Substitutions in a minibinder against ribonuclease VapC

An arginine on a helix of ribonuclease VapC from Halobacteria marked the site, offering both a positive charge and a long, largely nonpolar stem to a 64-residue minibinder. All structures and outcomes below were computed by a structure prediction model, and none was tested experimentally.

Target sequence: MYCPDTNFLIDYVDTEREASEDAKALLESNPDRAYRIPSVALFEVLRGGARLRGAAGVADLIEQLDWADHLPLTPPAAREAVLVDGELETSGQKINLGDVLIAGTVREASGTIVTRDSHFANVDGLDVKRY

Starting binder sequence: MTDEEFRRELAELLPIVRAILERSTGPSARKIGSAFEDAFYIFDDDGAEAAQPALDRLRELLAQ

Structure prediction before any mutation:
């Protein structure tokens, strides 16, 4: 299954971004894949809509993202994220908390993270799809 | 500028950006909204120094 990160979701919804067409092309080229949005990635994209347009912004974004199911931040996912954080700290490759939580959620589910950020390649045992 | 000063500038600009977006869905308004969110996301991830070019871009758009 493909699990989009925050930047993928922002690229998908924001037509002013250079990568917007690349994000849309990924979905169009992979129509039979299961897509599941990690809870933290969903929060981060919805927060932007809420900031600019309140509840209407959130509702519009939920509708635009209706092609995906969700990947919850469960206790097992949180445990996996803690392991990712420690592994990256040990190798001197720390990433921000949001990305740690996303990586742990996707790795726990044995998913593939869909991202254009190179930092996720530093997470051992995490499958990465670039766009 | 400091992270605290940057955050204050975004907070001051936010109501201006919201007002623009409430009145328009055209290309100029979309660019302004996108630029504001870029500044916020880069600031949240990497701090004020990293986000300064995005804030500068937003101010240029608002001056038009």
């Amino acid at each position: 299954m493909y699990c989009p990160d925050t930047n993928f979701l922002i690229d998908y919804v924001d037509t002013e971004r250079e990568a917007s067409e690349d994000a849309k092309a990924l979905l169009e080229s992979n129509p039979d894949r299961a897509y599941r949005i990690p809870s933290v990635a969903l929060f981060e994209v919805l927060r932007g809509g809420a900031r600019l347009r309140g509840a209407a912004g959130v509702a519009d974004l939920i509708e635009q993202l209706d092609w995906a199911d969700h990947l919850p931040l469960t206790p097992p996912a949180a445990r996996e994220a803690v392991l990712v954080d420690g592994e990256l700290e040990t190798s001197g490759q720390k990433i921000n908390l949001g990305d740690v939580l996303i990586a742990g959620t996707v790795r726990e589910a044995s998913g593939t993270i869909v991202t254009r950020d190179s930092h996720f390649a530093n997470v051992d045992g995490l499958d990465v799809k670039r766009y | 500028m400091t992270d605290e000063e940057f955050r204050r500038e975004l907070a001051e600009l936010l109501p201006i950006v919201r007002a623009i977006l409430e009145r328009s869905t055209g290309p100029s308004a979309r660019k302004i909204g996108s630029a504001f969110e870029d500044a916020f996301y880069i600031f949240d991830d990497d701090g004020a120094e990293a986000a300064q070019p995005a804030l500068d871009r937003l101010r240029e758009l608002l001056a038009q």

The binder's first helix lay against that arginine, target Arg51, and its neighbour Leu52. Its second helix stretched from target Glu16 past Gly48 to Asn96.

1. The substitution p.Glu37Asn replaced a second-helix glutamate that lay against target Gly48, Arg51 and Leu52 and formed a salt bridge with Arg51. The binder showed a predicted gain in affinity over the starting design, and the change was kept. Asn37 hydrogen-bonded to Arg51 and the Gly48 backbone, suggesting that a shorter, neutral amide fitted closer to the target helix.

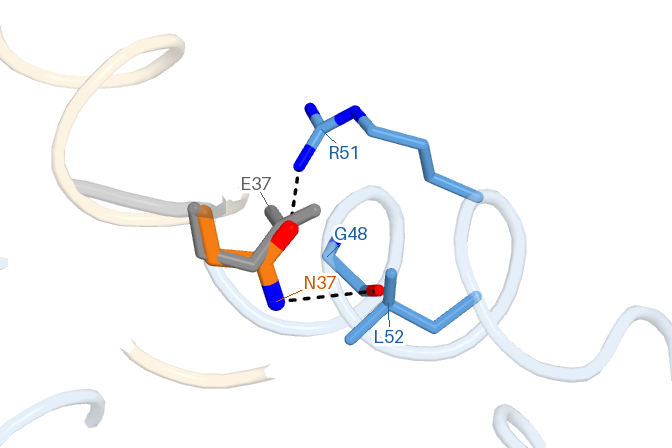
The substitution p.Glu37Asn beside target Gly48, Arg51 and Leu52, with the old side chain gray, the new one orange and target residues blue. Throughout, dashed lines are the polar contacts of just the one model drawn; some don't hold up in repeat predictions, and the text doesn't count them.

2. In p.Arg30Phe/p.Asp38Leu/p.Phe40Met, the original residues had paired with target Glu16, paired with target Arg17 and rested against target Arg51, respectively. Grafting these onto the best design so far greatly loosened its modelled grip. No reliable complex emerged. Replacing charged partners with hydrophobic residues may have contributed, but no substitution was isolated.

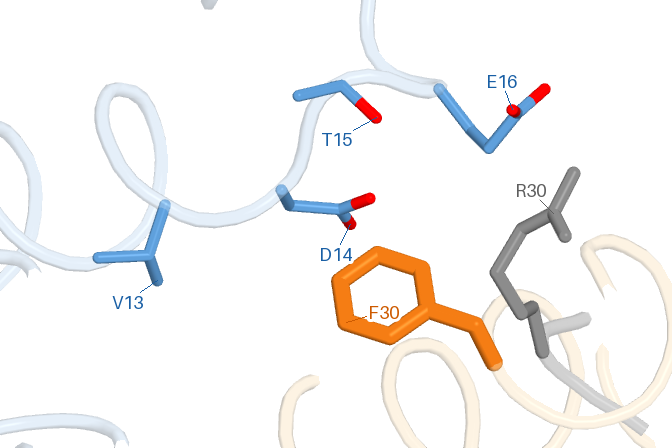
The substitution p.Arg30Phe near target Asp14 and Glu16.

3. The variant p.Leu21Ile/p.Lys31Tyr/p.Asp44Thr altered a leucine against target Leu52, a lysine against target Glu16 and an aspartate paired with target Arg47. It was expected to weaken binding considerably. Ile21 and Tyr31 retained their partners, with Ile21 also reaching target Arg53, but Thr44 made no lasting contact. Losing the Arg47 interaction was a plausible cause.

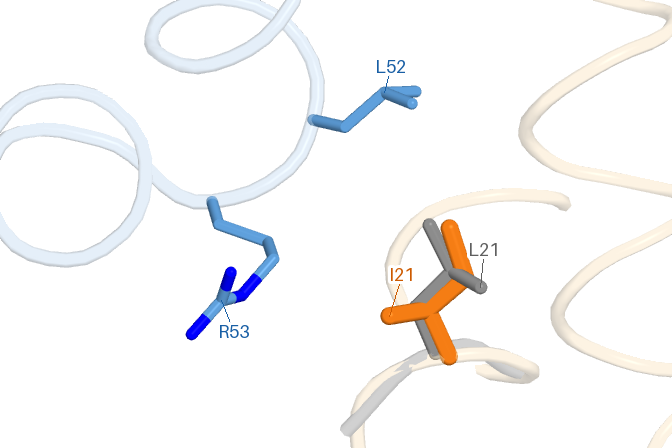
The substitution p.Leu21Ile beside target Leu52 and Arg53.

4. The substitution p.Phe36Trp enlarged a ring that rested against target Arg51 and Leu52. When it was introduced, predicted binding declined. Trp36 kept both partners, but binder Asn37 lost its hydrogen bonds to Gly48 and Arg51, perhaps because the larger ring shifted the local fit.

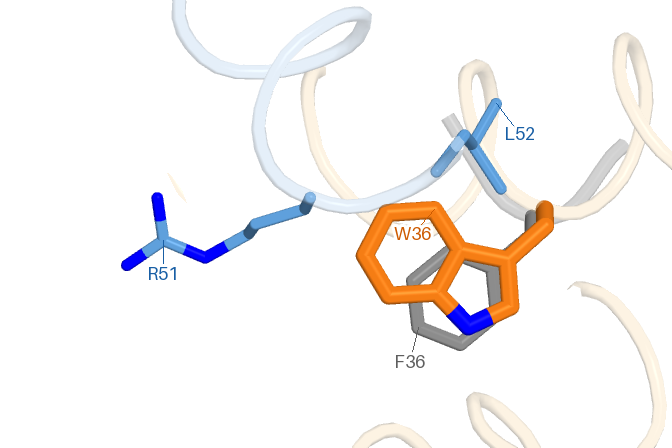
The substitution p.Phe36Trp beside target Arg51 and Leu52.

5. The variant p.Arg7Asp/p.Leu14Val/p.Phe36Trp combined that tryptophan with first-helix changes at Arg7, which had no stable target contact, and Leu14, which touched target Arg51. Predicted affinity rose, making this the best design so far. Asp7 formed a salt bridge and a backbone hydrogen bond with Arg51, while binder Val14 and Val17 met target Leu52. Since tryptophan alone had been unfavorable, the gain apparently required one or both accompanying changes, which may have complemented the arginine's charge or made room for the ring.

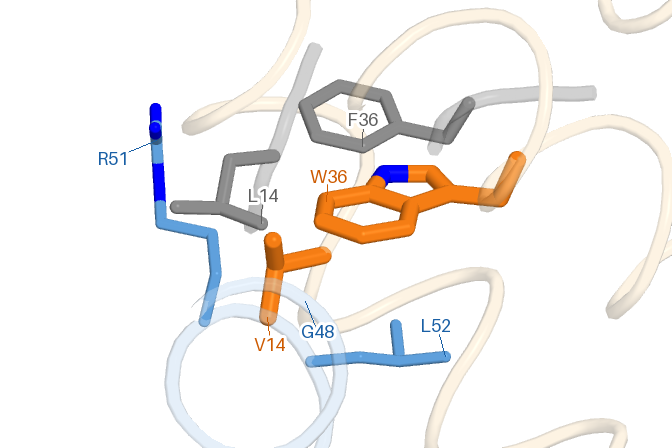
The substitutions p.Phe36Trp and p.Leu14Val near target Gly48, Arg51 and Leu52.

6. The variant p.Asp38Glu/p.Asp44Gln/p.Asp45Asn changed second-helix aspartates that engaged target Arg17, Arg47 and Asn96, respectively; Asp38 also lay near the like-charged target Asp14. Grafting on the set improved the modelled grip, and it was carried forward. Glu38 kept the salt bridge without that close approach. Gln44 hydrogen-bonded to Arg47 and the backbone of target Glu44, and Asn45 still bonded to Asn96. Together they probably reduced repulsion from the target's acidic residues while preserving polar contacts.

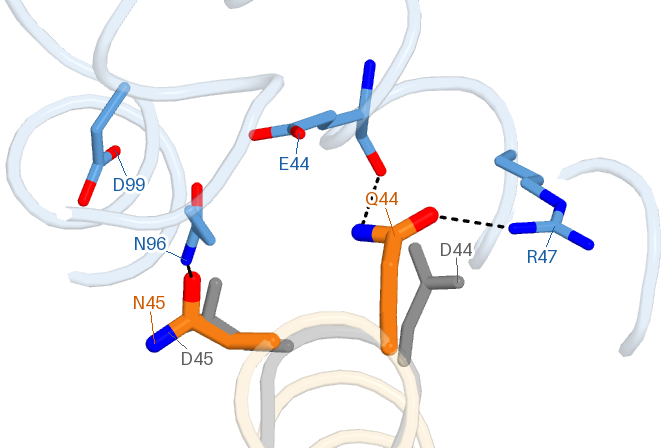
The substitutions p.Asp44Gln and p.Asp45Asn near target Glu44, Arg47, Asn96 and Asp99.

7. In p.Arg18Asn/p.Arg30Tyr/p.Asn45Tyr, the outgoing residues had bonded to the target's Leu52 backbone, Glu16 and Asn96, respectively. The set was expected to weaken binding sharply. Asn18 preserved the backbone bond and Tyr45 moved to target Thr6 and Glu44, but Tyr30 only grazed Glu16. The missing salt bridge may have outweighed the new contacts.

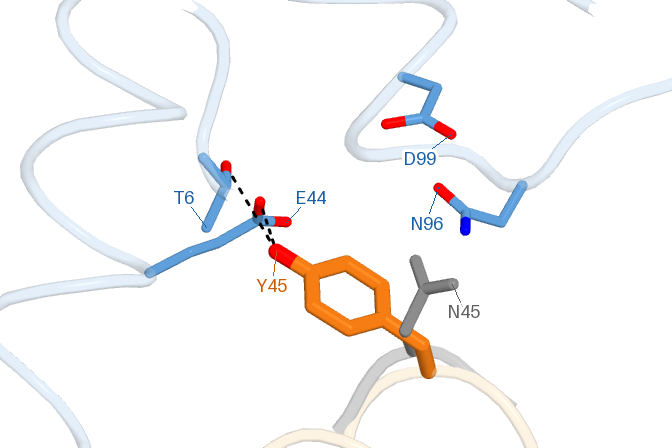
The substitution p.Asn45Tyr near target Thr6, Glu44, Asn96 and Asp99.

8. The variant p.Val14Ile/p.Val17Phe/p.Gln44Tyr enlarged the valines against target Leu52 and the glutamine bonded to target Glu44 and Arg47. Computed binding fell steeply. The model could not place the binder with confidence, so crowding remained only a possible explanation.

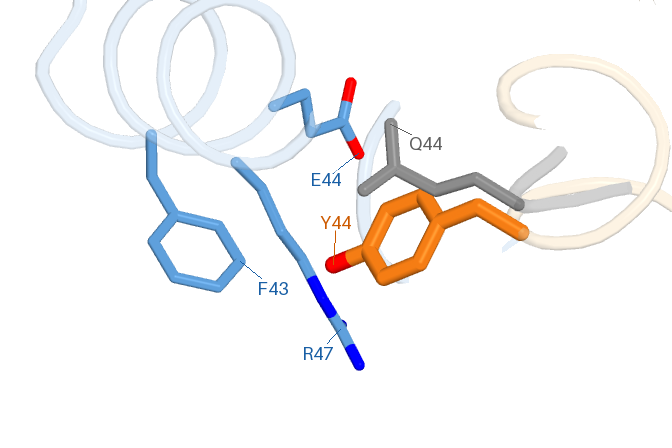
The substitution p.Gln44Tyr near target Phe43, Glu44 and Arg47.

9. The substitution p.Asn45Gly removed a side chain from the position hydrogen-bonded to target Asn96. Predicted affinity was about level with the best design so far, which remained in place. Gly45 bonded to Asn96 through its backbone, suggesting that the amide side chain was dispensable.

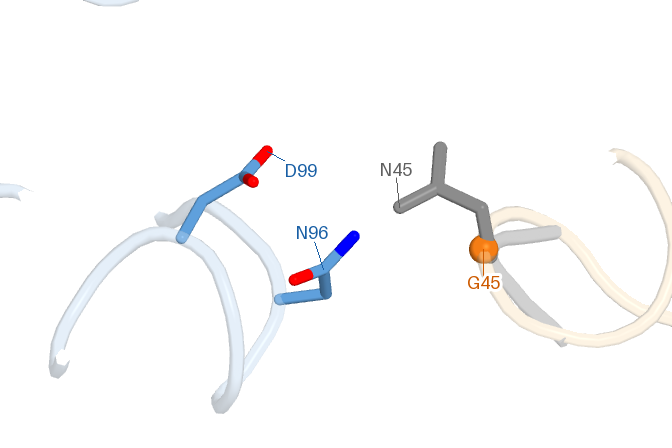
The substitution p.Asn45Gly near target Asn96 and Asp99.

10. The substitution p.Phe40Glu replaced a ring lying across target Arg47, Gly48 and Arg51. Grafting it in loosened the modelled grip. Glu40 formed salt bridges with both arginines, but binder Tyr41 lost its contacts with target Val45 and Gly48. The ring's broad nonpolar face was probably worth more than the added charge pairing.

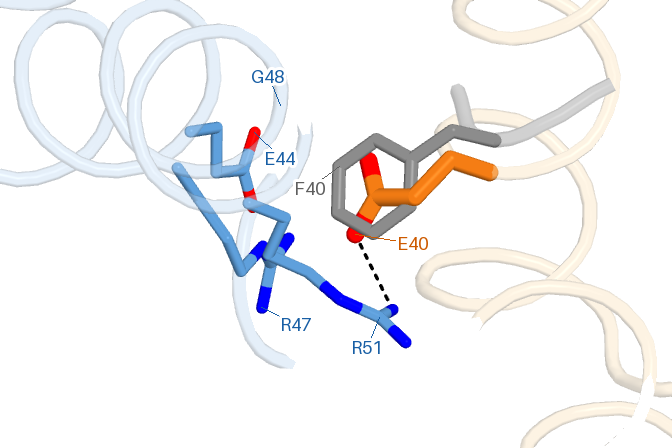
The substitution p.Phe40Glu near target Arg47, Gly48 and Arg51.

11. The substitution p.Glu38Trp replaced the salt-bridge partner of target Arg17. It was expected to weaken binding greatly. Trp38 nestled against target Asn7, Ile10 and Arg17, while binder Arg30 lost target Glu16 and binder Leu21 lost target Leu52. The bulky ring apparently both forfeited the charge pair and disturbed distant contacts.

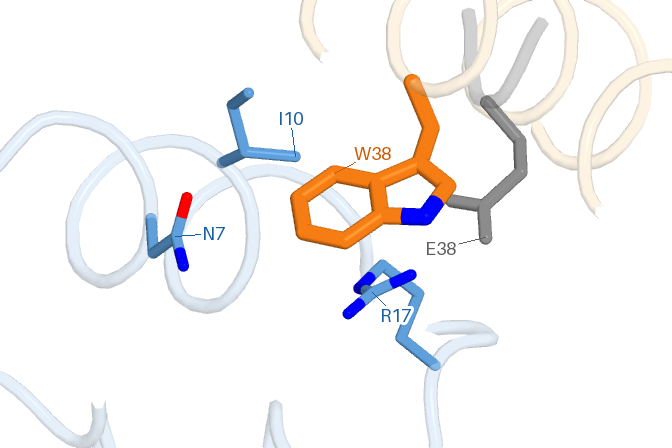
The substitution p.Glu38Trp beside target Asn7, Ile10 and Arg17.

12. The variant p.Lys31Ala/p.Phe40Leu/p.Tyr41Asp changed a lysine that grazed target Glu16, the ring over target Gly48 and the flanking arginines, and a tyrosine that contacted target Ile10, Val45 and Gly48 and bonded to the Val45 backbone. Predicted binding dropped sharply, and no dependable arrangement was found. Removing both rings and putting a charge beside nonpolar residues may have undermined the centre of the interface.

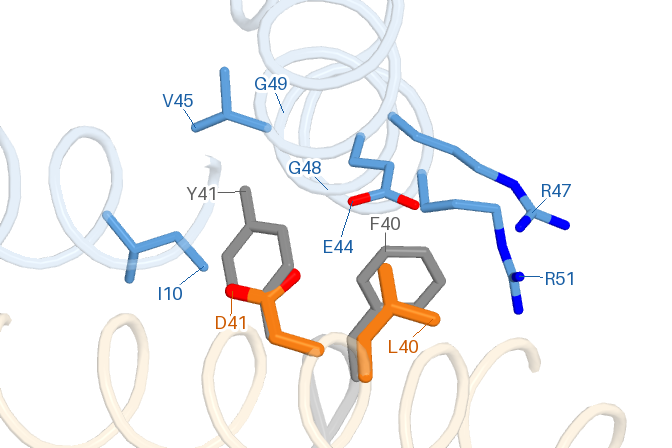
The substitutions p.Tyr41Asp and p.Phe40Leu, overlaid on the earlier design's pose near target Ile10, Val45, Gly48 and Arg51.

13. In p.Asp7Glu/p.Gln44Asn/p.Asn45Asp, the old residues had engaged target Arg51, target Glu44 and Arg47, and target Asn96, respectively. The binder showed a predicted loss in affinity. Glu7 kept the salt bridge, but Asn44 scarcely reached Arg47 and Asp45 sat near target Glu44. Shorter reach and charge repulsion were both plausible causes.

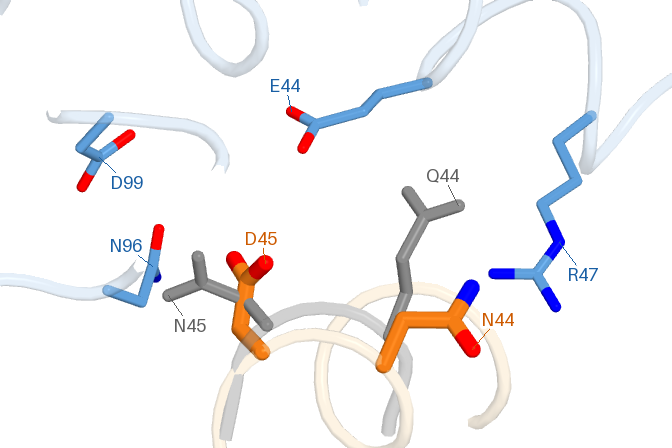
The substitutions p.Gln44Asn and p.Asn45Asp near target Glu44, Arg47 and Asn96.

14. The variant p.Ala11Ser/p.Glu38Lys/p.Tyr41Phe altered an alanine brushing target Arg51, the glutamate paired with target Arg17 and the tyrosine bonded to the backbone of target Val45. These changes greatly loosened the modelled grip. Ser11 hydrogen-bonded to Arg51, but Lys38 found no stable partner and Phe41 lacked the backbone bond. Binder Gln44 and Asn45 also lost contacts. The charge reversal, the missing hydroxyl or both were probably responsible.

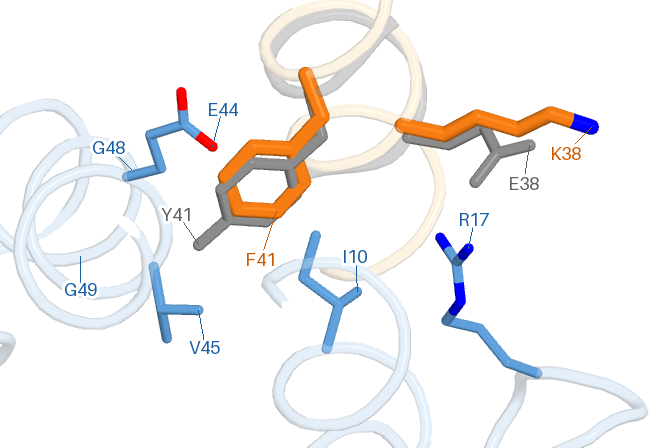
The substitutions p.Tyr41Phe and p.Glu38Lys near target Ile10, Arg17 and Val45.

15. The variant p.Ser34Ala/p.Phe40Met/p.Asn45Lys replaced a serine bonded to target Asp14, the ring across target Arg47, Gly48 and Arg51, and the amide bonded to target Asn96. It was expected to weaken binding. Met40 kept the ring's partners and Lys45 formed salt bridges with target Asp99 and Asp117, but Ala34 could not bond to Asp14. The new charge pairs apparently failed to offset the other changes.

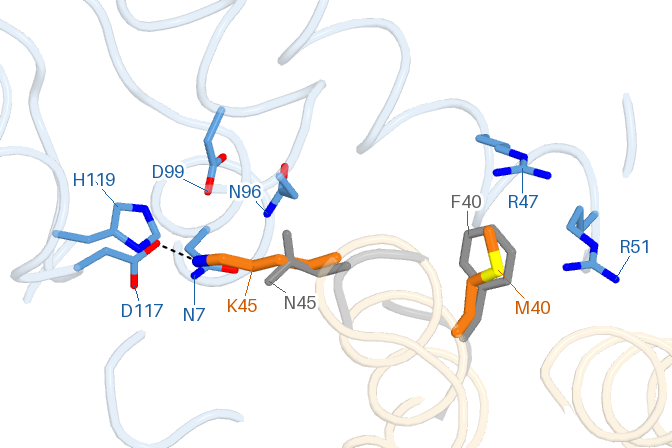
The substitutions p.Phe40Met and p.Asn45Lys near target Arg47, Arg51, Asp99 and Asp117.

16. The variant p.Val14Leu/p.Gln44Asp/p.Asn45Asp restored starting residues at positions contacting target Leu52, target Glu44 and Arg47, and target Asn96. Computed binding declined steeply. Asp44 paired with Arg47, but Asp45 lay near the acidic target Glu44. Leu14 again touched target Arg51, and binder Asp7 lost its salt bridge there. Repulsion and a displaced first helix may both have contributed.

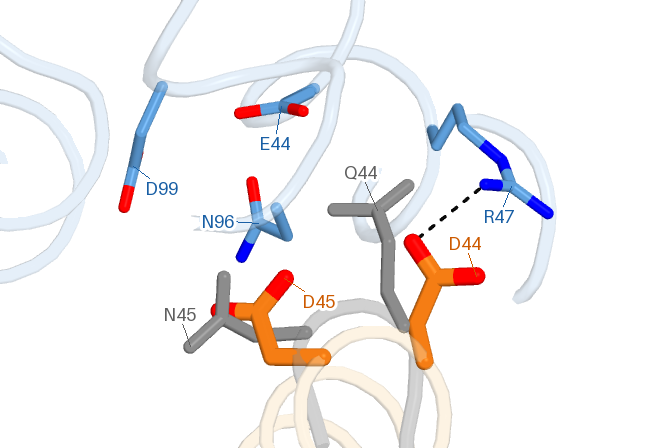
The substitutions p.Gln44Asp and p.Asn45Asp near target Glu44, Arg47 and Asp99.

17. The variant p.Ala11Glu/p.Asn37Val/p.Gln44His changed an alanine grazing target Arg51, an asparagine by then only brushing target Gly48 and Leu52, and the glutamine bonded to target Glu44 and Arg47. The predicted loss in affinity was large. Glu11 paired with Arg51 and Val37 grazed Leu52, while His44 touched Arg47 without hydrogen bonding. Binder Tyr41 also lost target Val45 and Gly48, suggesting that the second helix sat less well.

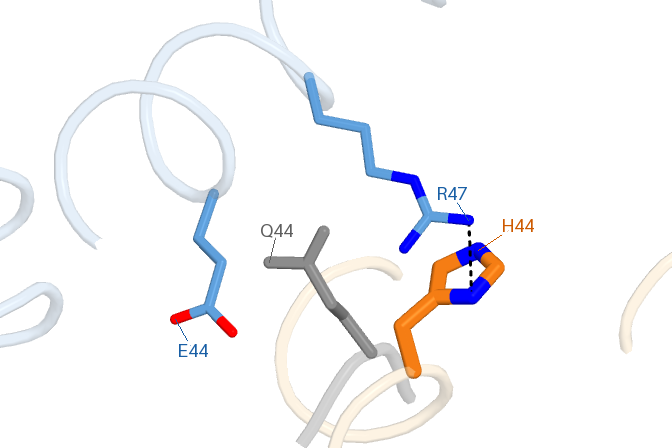
The substitution p.Gln44His beside target Glu44 and Arg47.

Variant 6 was the best design overall, with a confidently modelled interface and far stronger predicted binding than the start. It carried p.Arg7Asp/p.Leu14Val/p.Phe36Trp/p.Glu37Asn/p.Asp38Glu/p.Asp44Gln/p.Asp45Asn.

Final binder sequence: MTDEEFDRELAELVPIVRAILERSTGPSARKIGSAWNEAFYIFQNDGAEAAQPALDRLRELLAQ

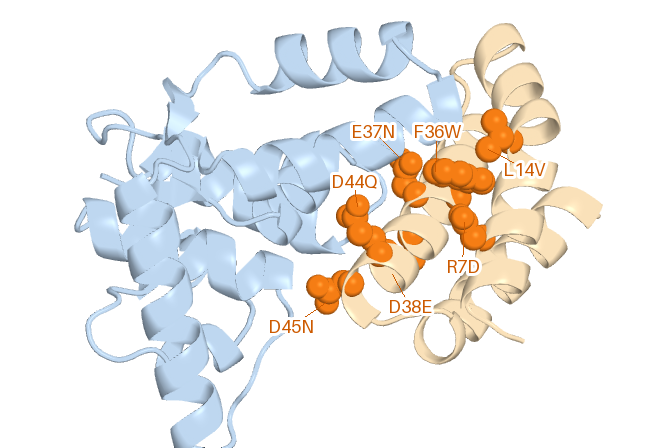
The final complex, with the target pale blue, the binder pale orange and side chains differing from the start as orange spheres.

The predictions favored an aromatic centre, with binder Phe40 across target Arg47, Gly48 and Arg51, and binder Tyr41 against target Ile10 and bonded to the backbone of target Val45. Target Leu52 was covered by nonpolar binder Val14, Val17, Leu21 and Trp36, with binder Arg18 bonding to its backbone; the tryptophan was favored only alongside the first-helix changes. Asparagine was preferred to glutamate at binder position 37.

Around this centre, the predictions favored binder Asp7 opposite target Arg51, binder Arg30 opposite target Glu16, binder Glu38 opposite target Arg17, and binder Ser34 bonded to target Asp14. Binder position 44 suited a long, neutral amide, and position 45 accepted asparagine or glycine. They disfavored a carboxylate at position 40 and tryptophan at 38 and, less certainly because other substitutions accompanied them, aspartate at 45, lysine at 38 and the loss of Arg30 or Tyr41. Additional salt bridges did not reliably improve predicted binding when existing packing or hydrogen bonds were lost.